# Binder design against the Cyn operon transcriptional activator

The target was the Cyn operon transcriptional activator of Pannonibacter phragmitetus.

Target sequence: MLRDMSDTLAFIEVAERGCFTAAAESLRTSKARISKKVQDLEQRLGVQLFHRTTRTIRLTEAGTIYFERCRGLVRLISDAESAVGSARVPVRKCALNSSRGLGVSSL

Starting minibinder: PSYERMFEELVKETDGDPEKLEKLAKKEILEAIENKSEEEVMEMVGVFAQNLGAFAIKKALEKKN

The predicted pose of the binder on its target:
């Protein structure tokens, strides 16, 4: 069902959270497992998506491209799920939402 | 009919332009949201997103040559 999307989802979550540990907690998995999924994705693509030389998560050029294109399609699903006919205020403060943990939607 | 085959047809139709391909893939997904089950839509999006991302990376790297 969510076969190959789980590798891409892991990548997107790490990129958005800026941290493997936070992404692993959000996806209810271990840091080792999410790191493996990202590594497998990079091997399949033949490129690195994150720089390996810093403690801060940084996307490579390829990582930025992959992130932007994949997120654009995945977002259509979440928009449809929230389509109770509702016009929602833009939530451009994802950092604030990250600090609050979006607990109700992560179920 | 596999979603990978659908994606290949979109690539042909857009002549491999990543921006046109993304727009067309989004259109297909929006139609699927209206006409298919949630499970089918999730599978389609997964296949389309992975393939679009890989294609866009490949095209960007080719431009640097």
């Amino acid at each position: 069902m969510l076969r190959d999307m789980s590798d891409t989802l892991a990548f997107i979550e790490v990129a958005e959270r800026g941290c493997f540990t936070a992404a692993a907690e959000s996806l209810r998995t271990s840091k080792a497992r999410i790191s493996k999924k990202v590594q497998d994705l990079e091997q399949r693509l033949g490129v690195q998506l994150f720089h390996r030389t810093t403690r801060t998560i940084r996307l490579t050029e390829a990582g930025t491209i992959y992130f932007e294109r994949c997120r654009g399609l995945v977002r259509l699903i979440s928009d449809a799920e929230s389509a109770v006919g509702s016009a929602r205020v833009p939530v451009r403060k994802c950092a604030l939402n990250s600090s609050r943990g979006l607990g109700v939607s992560s179920l | 009919p596999s979603y990978e085959r659908m994606f290949e047809e979109l690539v042909k139709e857009t002549d491999g332009d990543p921006e046109k391909l993304e727009k067309l893939a989004k259109k297909e997904i929006l139609e699927a949201i209206e006409n298919k089950s949630e499970e089918e839509v999730m599978e389609m999006v997964g296949v389309f997103a992975q393939n679009l991302g890989a294609f866009a990376i490949k095209k960007a790297l080719e431009k640097k040559n």

All structures and outcomes here were predicted by computer, and none was tested in the laboratory.

## The binder's second and third helices

The first variant, Glu43Trp, left predicted affinity essentially unchanged. Glu43, in the binder's third helix, had no consistent partner on the target, whereas the tryptophan lay against target Leu2. That loop near the start of the target chain may have been too peripheral to reward an added hydrophobic contact, and the starting design remained the parent sequence.

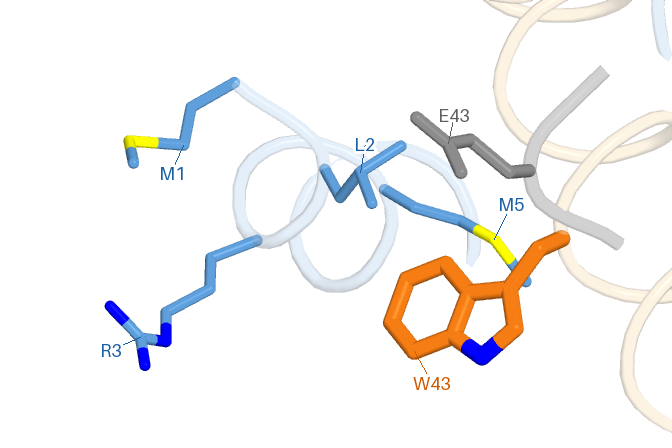
Glu43Trp beside target Met1, Leu2, Arg3 and Met5, with the old side chain in gray, the new one in orange and target residues in blue. The close-ups each come from a single predicted structure, whose polar contacts are dashed; the discussion ignores those that don't recur across predictions.

A variant combining Glu22Arg, Glu39Phe and Leu52Tyr came out far behind in the prediction and could not be placed reliably on the target. In the parent sequence, Glu22 of the second helix formed a salt bridge with target Arg69, Leu52 of the third rested against target Arg69 and Leu73, and Glu39 made no regular contact. Charge repulsion from the new arginine or crowding by the tyrosine could each have been responsible.

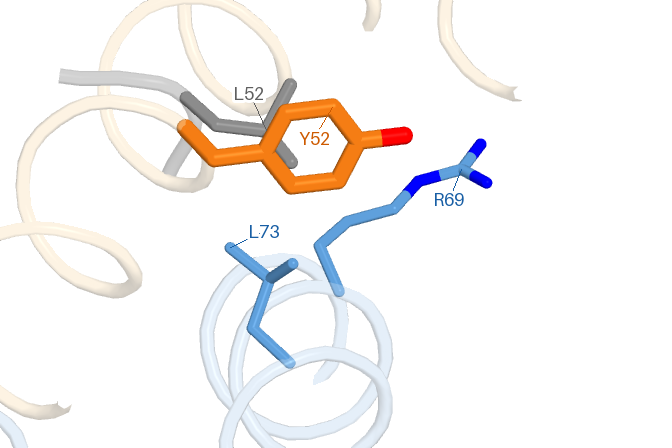
Leu52Tyr with target Arg69 and Leu73.

Leu30Met performed on a par with the parent sequence in silico. Both side chains leaned from the second helix onto target Leu76, so one flexible hydrophobic residue apparently served as well as the other. Leucine was retained.

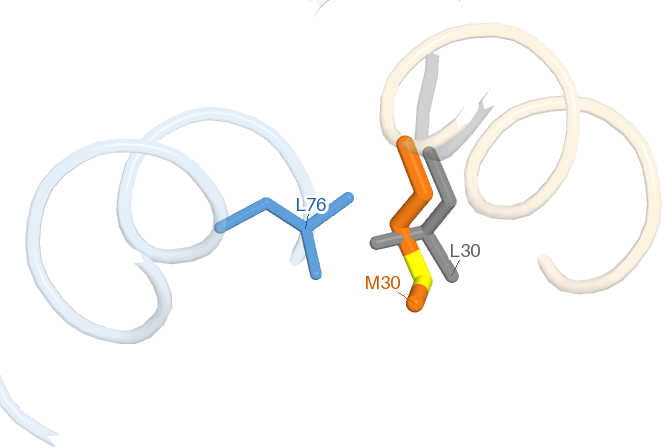
Leu30Met next to target Leu76.

With Ile29Met, Ala49Trp and Ile57Met together, the design was expected to be a much weaker binder, and its position on the target became uncertain. All three sites had made nonpolar contacts: Ile29 with target Leu73 and Leu76, Ala49 with target Cys70 and Leu73, and Ile57 with target Val47, Ala62, Ile65 and Tyr66. A rigid tryptophan may not have fitted where alanine sat, although the methionines could also have contributed.

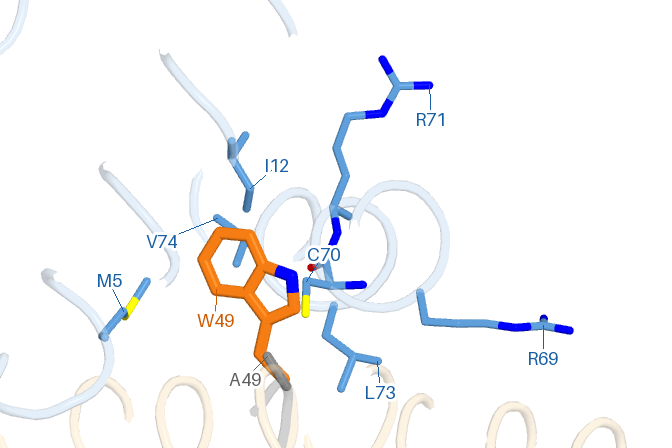
Ala49Trp, overlaid on the earlier design's pose, among target Met5, Ile12, Arg69, Cys70, Arg71, Leu73 and Val74.

Lys64Asn made no appreciable difference to predicted affinity and was not kept. Lys64, near the binder's C-terminus, had formed a salt bridge with target Glu61, which the shorter, neutral asparagine only grazed. An ion pair at the rim is probably well solvated, which would explain why losing it cost so little.

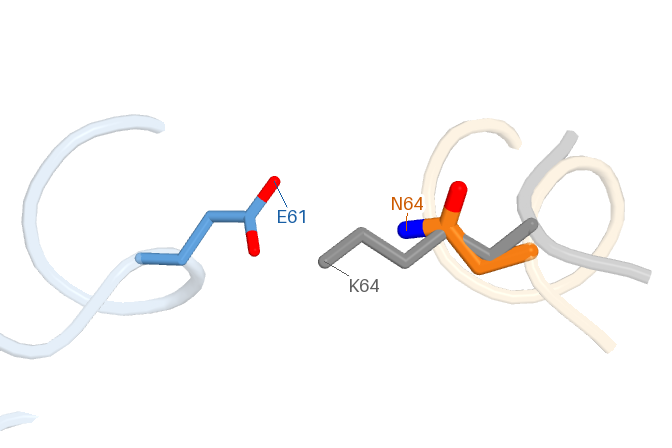
Lys64Asn opposite target Glu61.

## The surface around target Leu9 and Leu73

Glu38Met, Gly46Met and Ala49Met, made together along the third helix, were expected to enhance affinity, and this variant became the parent sequence. Glu38 had sat close to the like-charged target Glu81, whereas Met38 was neutral and only brushed target Ile77 and Glu81. Gly46 had scarcely reached target Met5, but Met46 settled against target Leu2 and Leu9. Met49 kept the alanine's contacts with target Cys70 and Leu73 and extended to target Thr8, Leu9, Ile12 and Val74. Charge relief, greater hydrophobic burial and the removal of a glycine from a helix were all plausible contributors.

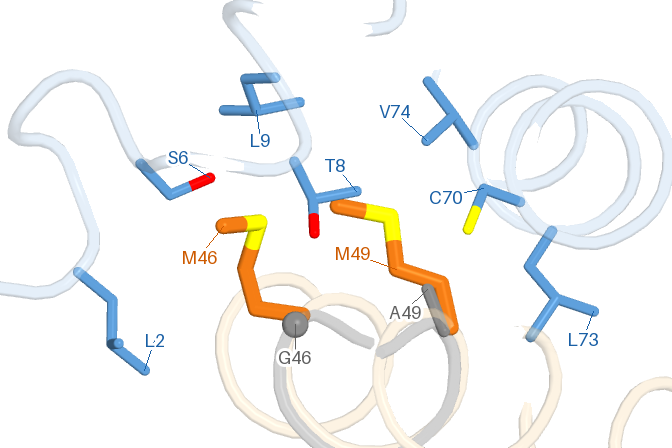
Ala49Met and Gly46Met with target Leu2, Ser6, Thr8, Leu9, Cys70, Leu73 and Val74.

Predicted affinity was far lower with Lys26Ile. From the second helix, the lysine had stretched across target Gly72, Leu73 and Leu76. Isoleucine held only Leu76, and binder Met49 also lost target Leu9. The long aliphatic stem of lysine seemed to supply a reach that a shorter, branched residue could not, despite being more hydrophobic.

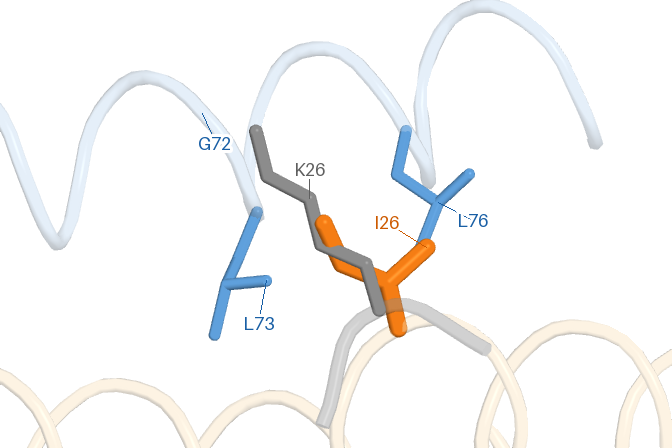
Lys26Ile alongside target Gly72, Leu73 and Leu76.

The Gln50Asn variant underperformed the parent sequence in silico. Gln50, midway along the third helix, had only marginal contact with target Thr8, Arg44 and Tyr66 in that parent, while asparagine formed hydrogen bonds with Arg44 and Tyr66. The contacts therefore did not explain the loss, though asparagine's poorer fit to helical backbones may have mattered.

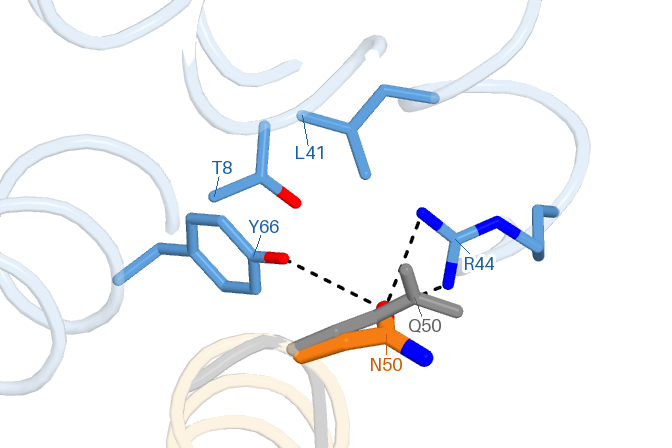
Gln50Asn with target Thr8, Leu41, Arg44 and Tyr66, the old binder superimposed on the new pose.

Lys63Ala came out level in the prediction. Neither residue engaged the target from this spot near the end of the third helix, and the lysine stayed.

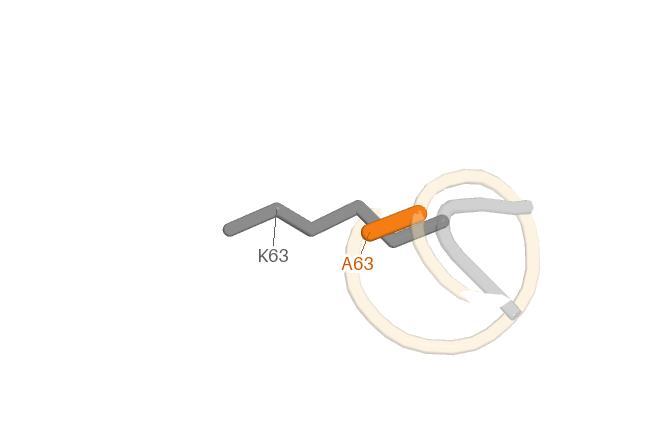
Lys63Ala, with no target residue near enough to be drawn.

Val45Ala was expected to reduce affinity. Valine had nestled against target Leu73, Val74 and Ile77, and alanine reached only Ile77. Elsewhere, binder Met38 gained contact with target Glu81 and binder Met49 lost target Leu9. Trimming the valine probably left a gap in the hydrophobic center of the interface.

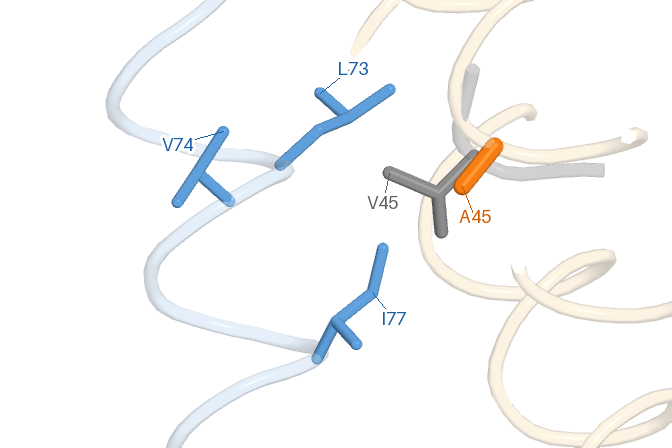
Val45Ala facing target Leu73, Val74 and Ile77.

The combination of Ile29Met, Ile33Tyr and Met46Leu fell far behind in the prediction. Met29 kept target Leu73 but gave up Leu76, and Tyr33 met target Ala80 as isoleucine had. Leu46 left target Leu2 and Leu9 and merely skimmed Ser6. Binder Gln50 gained target Thr8, but binder Lys26 and Val45 lost target Leu73, and binder Leu52 lost target Arg69. Such scattered changes suggested that the helices had shifted, though no single replacement could be blamed.

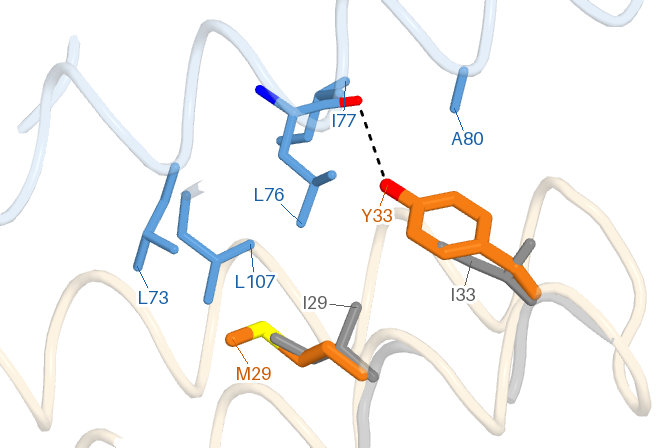
Ile33Tyr and Ile29Met with target Leu73, Leu76, Ile77, Ala80 and Leu107, the old binder superimposed on the new pose.

Met49Ala, which restored the starting residue, left predicted affinity about where it was. Alanine preserved the contacts with target Cys70 and Leu73 while surrendering target Thr8, Leu9, Ile12 and Val74. The methionine's wider footprint was thus dispensable here, which hinted that the earlier gain owed more to binder Met38, Met46 or both. Met49 stayed in the parent sequence.

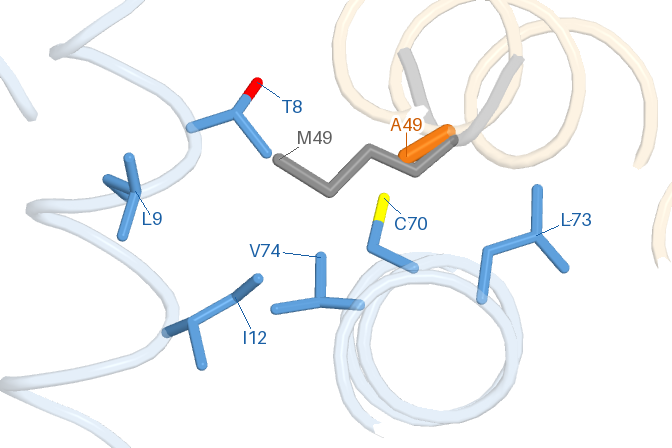
Met49Ala among target Thr8, Leu9, Ile12, Cys70, Leu73 and Val74.

## Target Arg69 and the charged margins

Glu19Asp outperformed in silico and was adopted into the parent sequence. Glu19, early in the second helix, had no lasting contact with the target, but aspartate formed a salt bridge with target Arg69, joining the one from binder Glu22. Since the charge was unchanged, the benefit probably came from the shorter side chain holding its carboxylate in a better position.

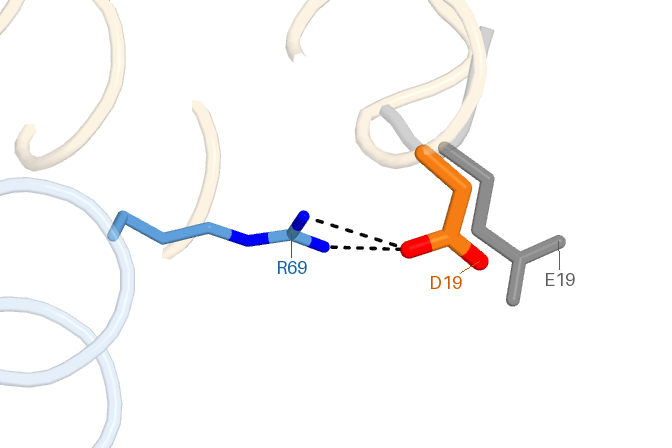
Glu19Asp with target Arg69.

A variant carrying Leu30Arg, Met42Lys and Met49Ala was expected to bind about as well as the parent sequence, and was not taken forward. Arg30 still lay against target Leu76, and Lys42 kept target Ile77 while adding a salt bridge to target Glu81. Ala49 again drew back to target Cys70 and Leu73. Long charged residues seemed able to substitute at binder positions 30 and 42 through their aliphatic stems, although opposing effects could have cancelled.

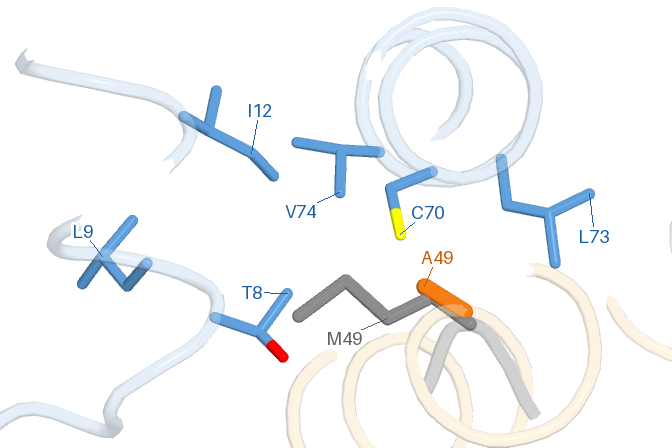
Met49Ala with target Thr8, Leu9, Ile12, Cys70, Leu73 and Val74.

Ala56Ser, Leu61Gln and Lys64Asn together finished roughly even with the parent sequence in the prediction. Ser56 maintained the alanine's contact with target Arg69 and added a hydrogen bond to it. Gln61, like leucine, hardly reached target Val47, and Asn64 again forfeited the salt bridge to target Glu61. This end of the third helix apparently tolerated polar replacements, but none was kept.

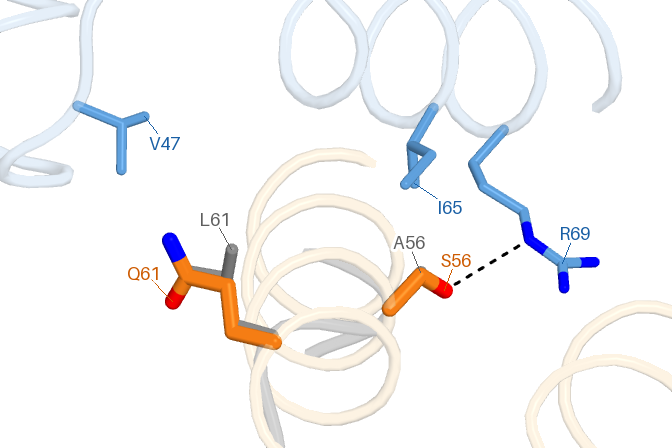
Ala56Ser and Leu61Gln near target Val47, Ile65 and Arg69.

Glu34Asp, Leu52Phe and Ala56Val yielded what was expected to be a far weaker binder. Position 34 stayed clear of the target, Phe52 retained target Arg69 and Leu73, and Val56 retained target Arg69. The backbone of binder Pro18 gained a hydrogen bond to that arginine, but binder Val45 lost target Val74 and binder Met46 lost target Leu9. Extra bulk at positions 52 and 56 may have levered the third helix out of its seat, although neither replacement was tried alone.

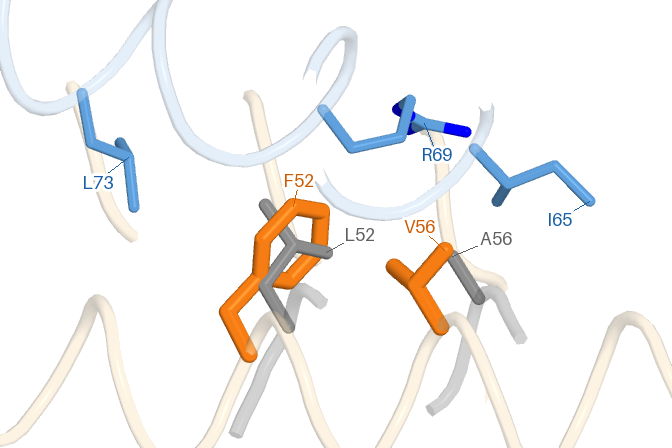
Leu52Phe and Ala56Val with target Ile65, Arg69 and Leu73.

Predicted affinity was lower for the variant with Glu22Ala, Leu30Met and Glu39Arg. Ala22 could not sustain the salt bridge and was only just in touch with target Arg69. Met30 still met target Leu76, and position 39 remained out of contact. Because Leu30Met alone had been neutral in the starting design, the missing salt bridge was the likeliest cause, though an effect of binder Arg39 could not be excluded.

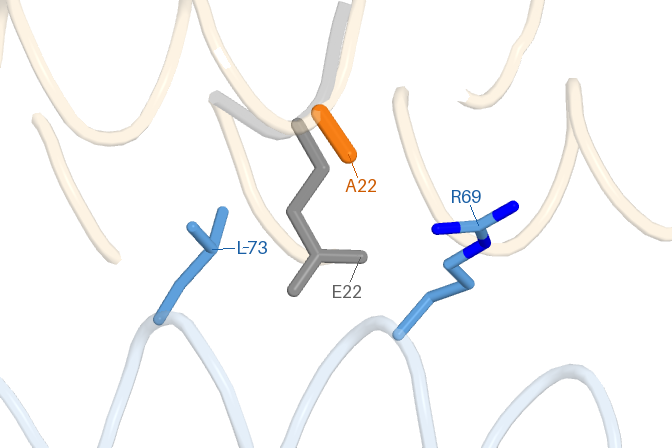
Glu22Ala beside target Arg69 and Leu73.

Glu22Leu, Ala54Pro and Lys64Glu together underperformed by a wide margin in silico, giving no dependable bound arrangement. The replacements removed the acid paired with target Arg69 and reversed the charge facing target Glu61. They also put proline inside the third helix, where Ala54 had lightly touched target Leu45 and Tyr66. Proline lacks the backbone amide hydrogen that a helix needs, so distortion was plausible, but its effect could not be separated from the charge changes.

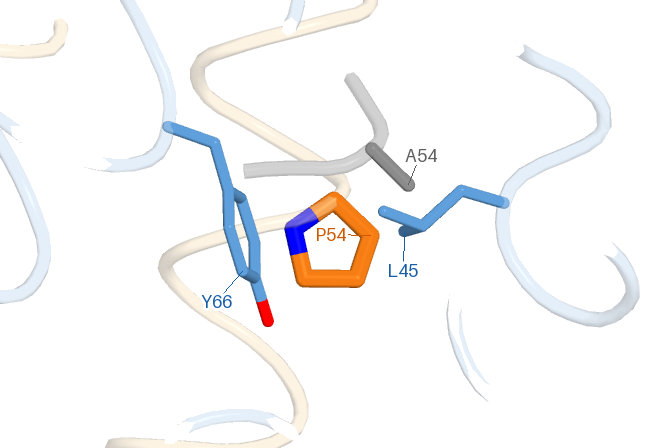
Ala54Pro near target Leu45 and Tyr66.

Met42Lys on its own was expected neither to enhance nor to reduce affinity appreciably. The lysine preserved the methionine's contact with target Ile77 and formed a salt bridge with target Glu81. The new ion pair may simply have offset a loss of hydrophobic character, and methionine was retained.

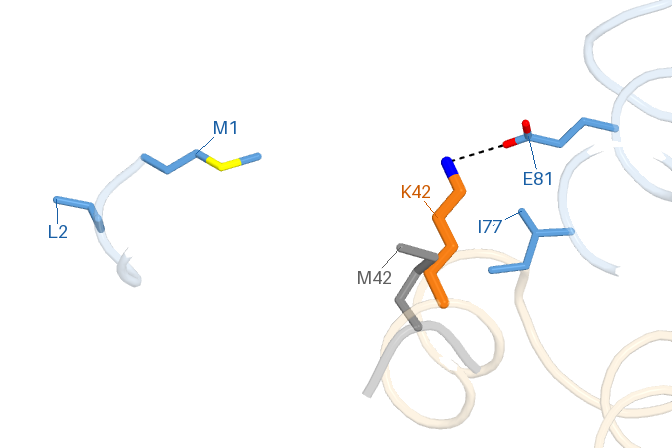
Met42Lys with target Met1, Leu2, Ile77 and Glu81.

## The whole interface and what the predictions favored

The best design carried Glu19Asp, Glu38Met, Gly46Met and Ala49Met. It came out far ahead of the starting design in the prediction, with a confidently modelled interface.

Final sequence: PSYERMFEELVKETDGDPDKLEKLAKKEILEAIENKSMEEVMEMVMVFMQNLGAFAIKKALEKKN

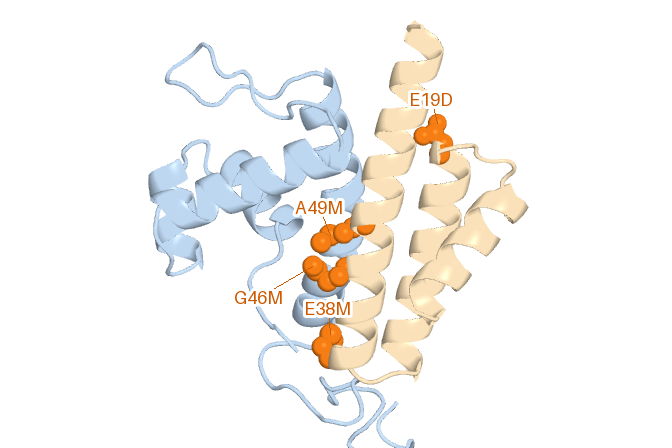
The final complex, with the target in pale blue, the binder in pale orange and the side chains that differ from the start as orange spheres.

The predictions favored close nonpolar coverage of target Leu73, Val74, Leu76 and Ile77, provided by binder Lys26, Ile29, Val45 and Leu52. Position 26 did better with lysine's long stem than with isoleucine, and position 45 with valine than with alanine. Binder Ile57 covered the neighboring patch around target Ile65 and Tyr66, though it was never varied alone. Methionine at binder position 46, reaching target Leu9, and a neutral residue at 38, near target Glu81, arrived together in a favorable variant. Position 49 accepted either alanine or methionine.

Target Arg69 was the polar site that mattered most in the predictions, which favored aspartate at binder position 19 and the retention of Glu22. By contrast, salt bridges to target Glu61 and Glu81 made little difference, and binder positions 30, 42, 43, 63 and 64 tolerated the single replacements tried.

The predictions argued against shortening binder Lys26, Val45 or Gln50. Less certainly, because these changes came only in combinations, they also argued against removing the acid at position 22, methionine at 29, aromatic residues at 49 or 52, and proline within the third helix. Overall, they favored well-fitted aliphatic side chains along the target's hydrophobic surface, with carboxylates placed to meet target Arg69.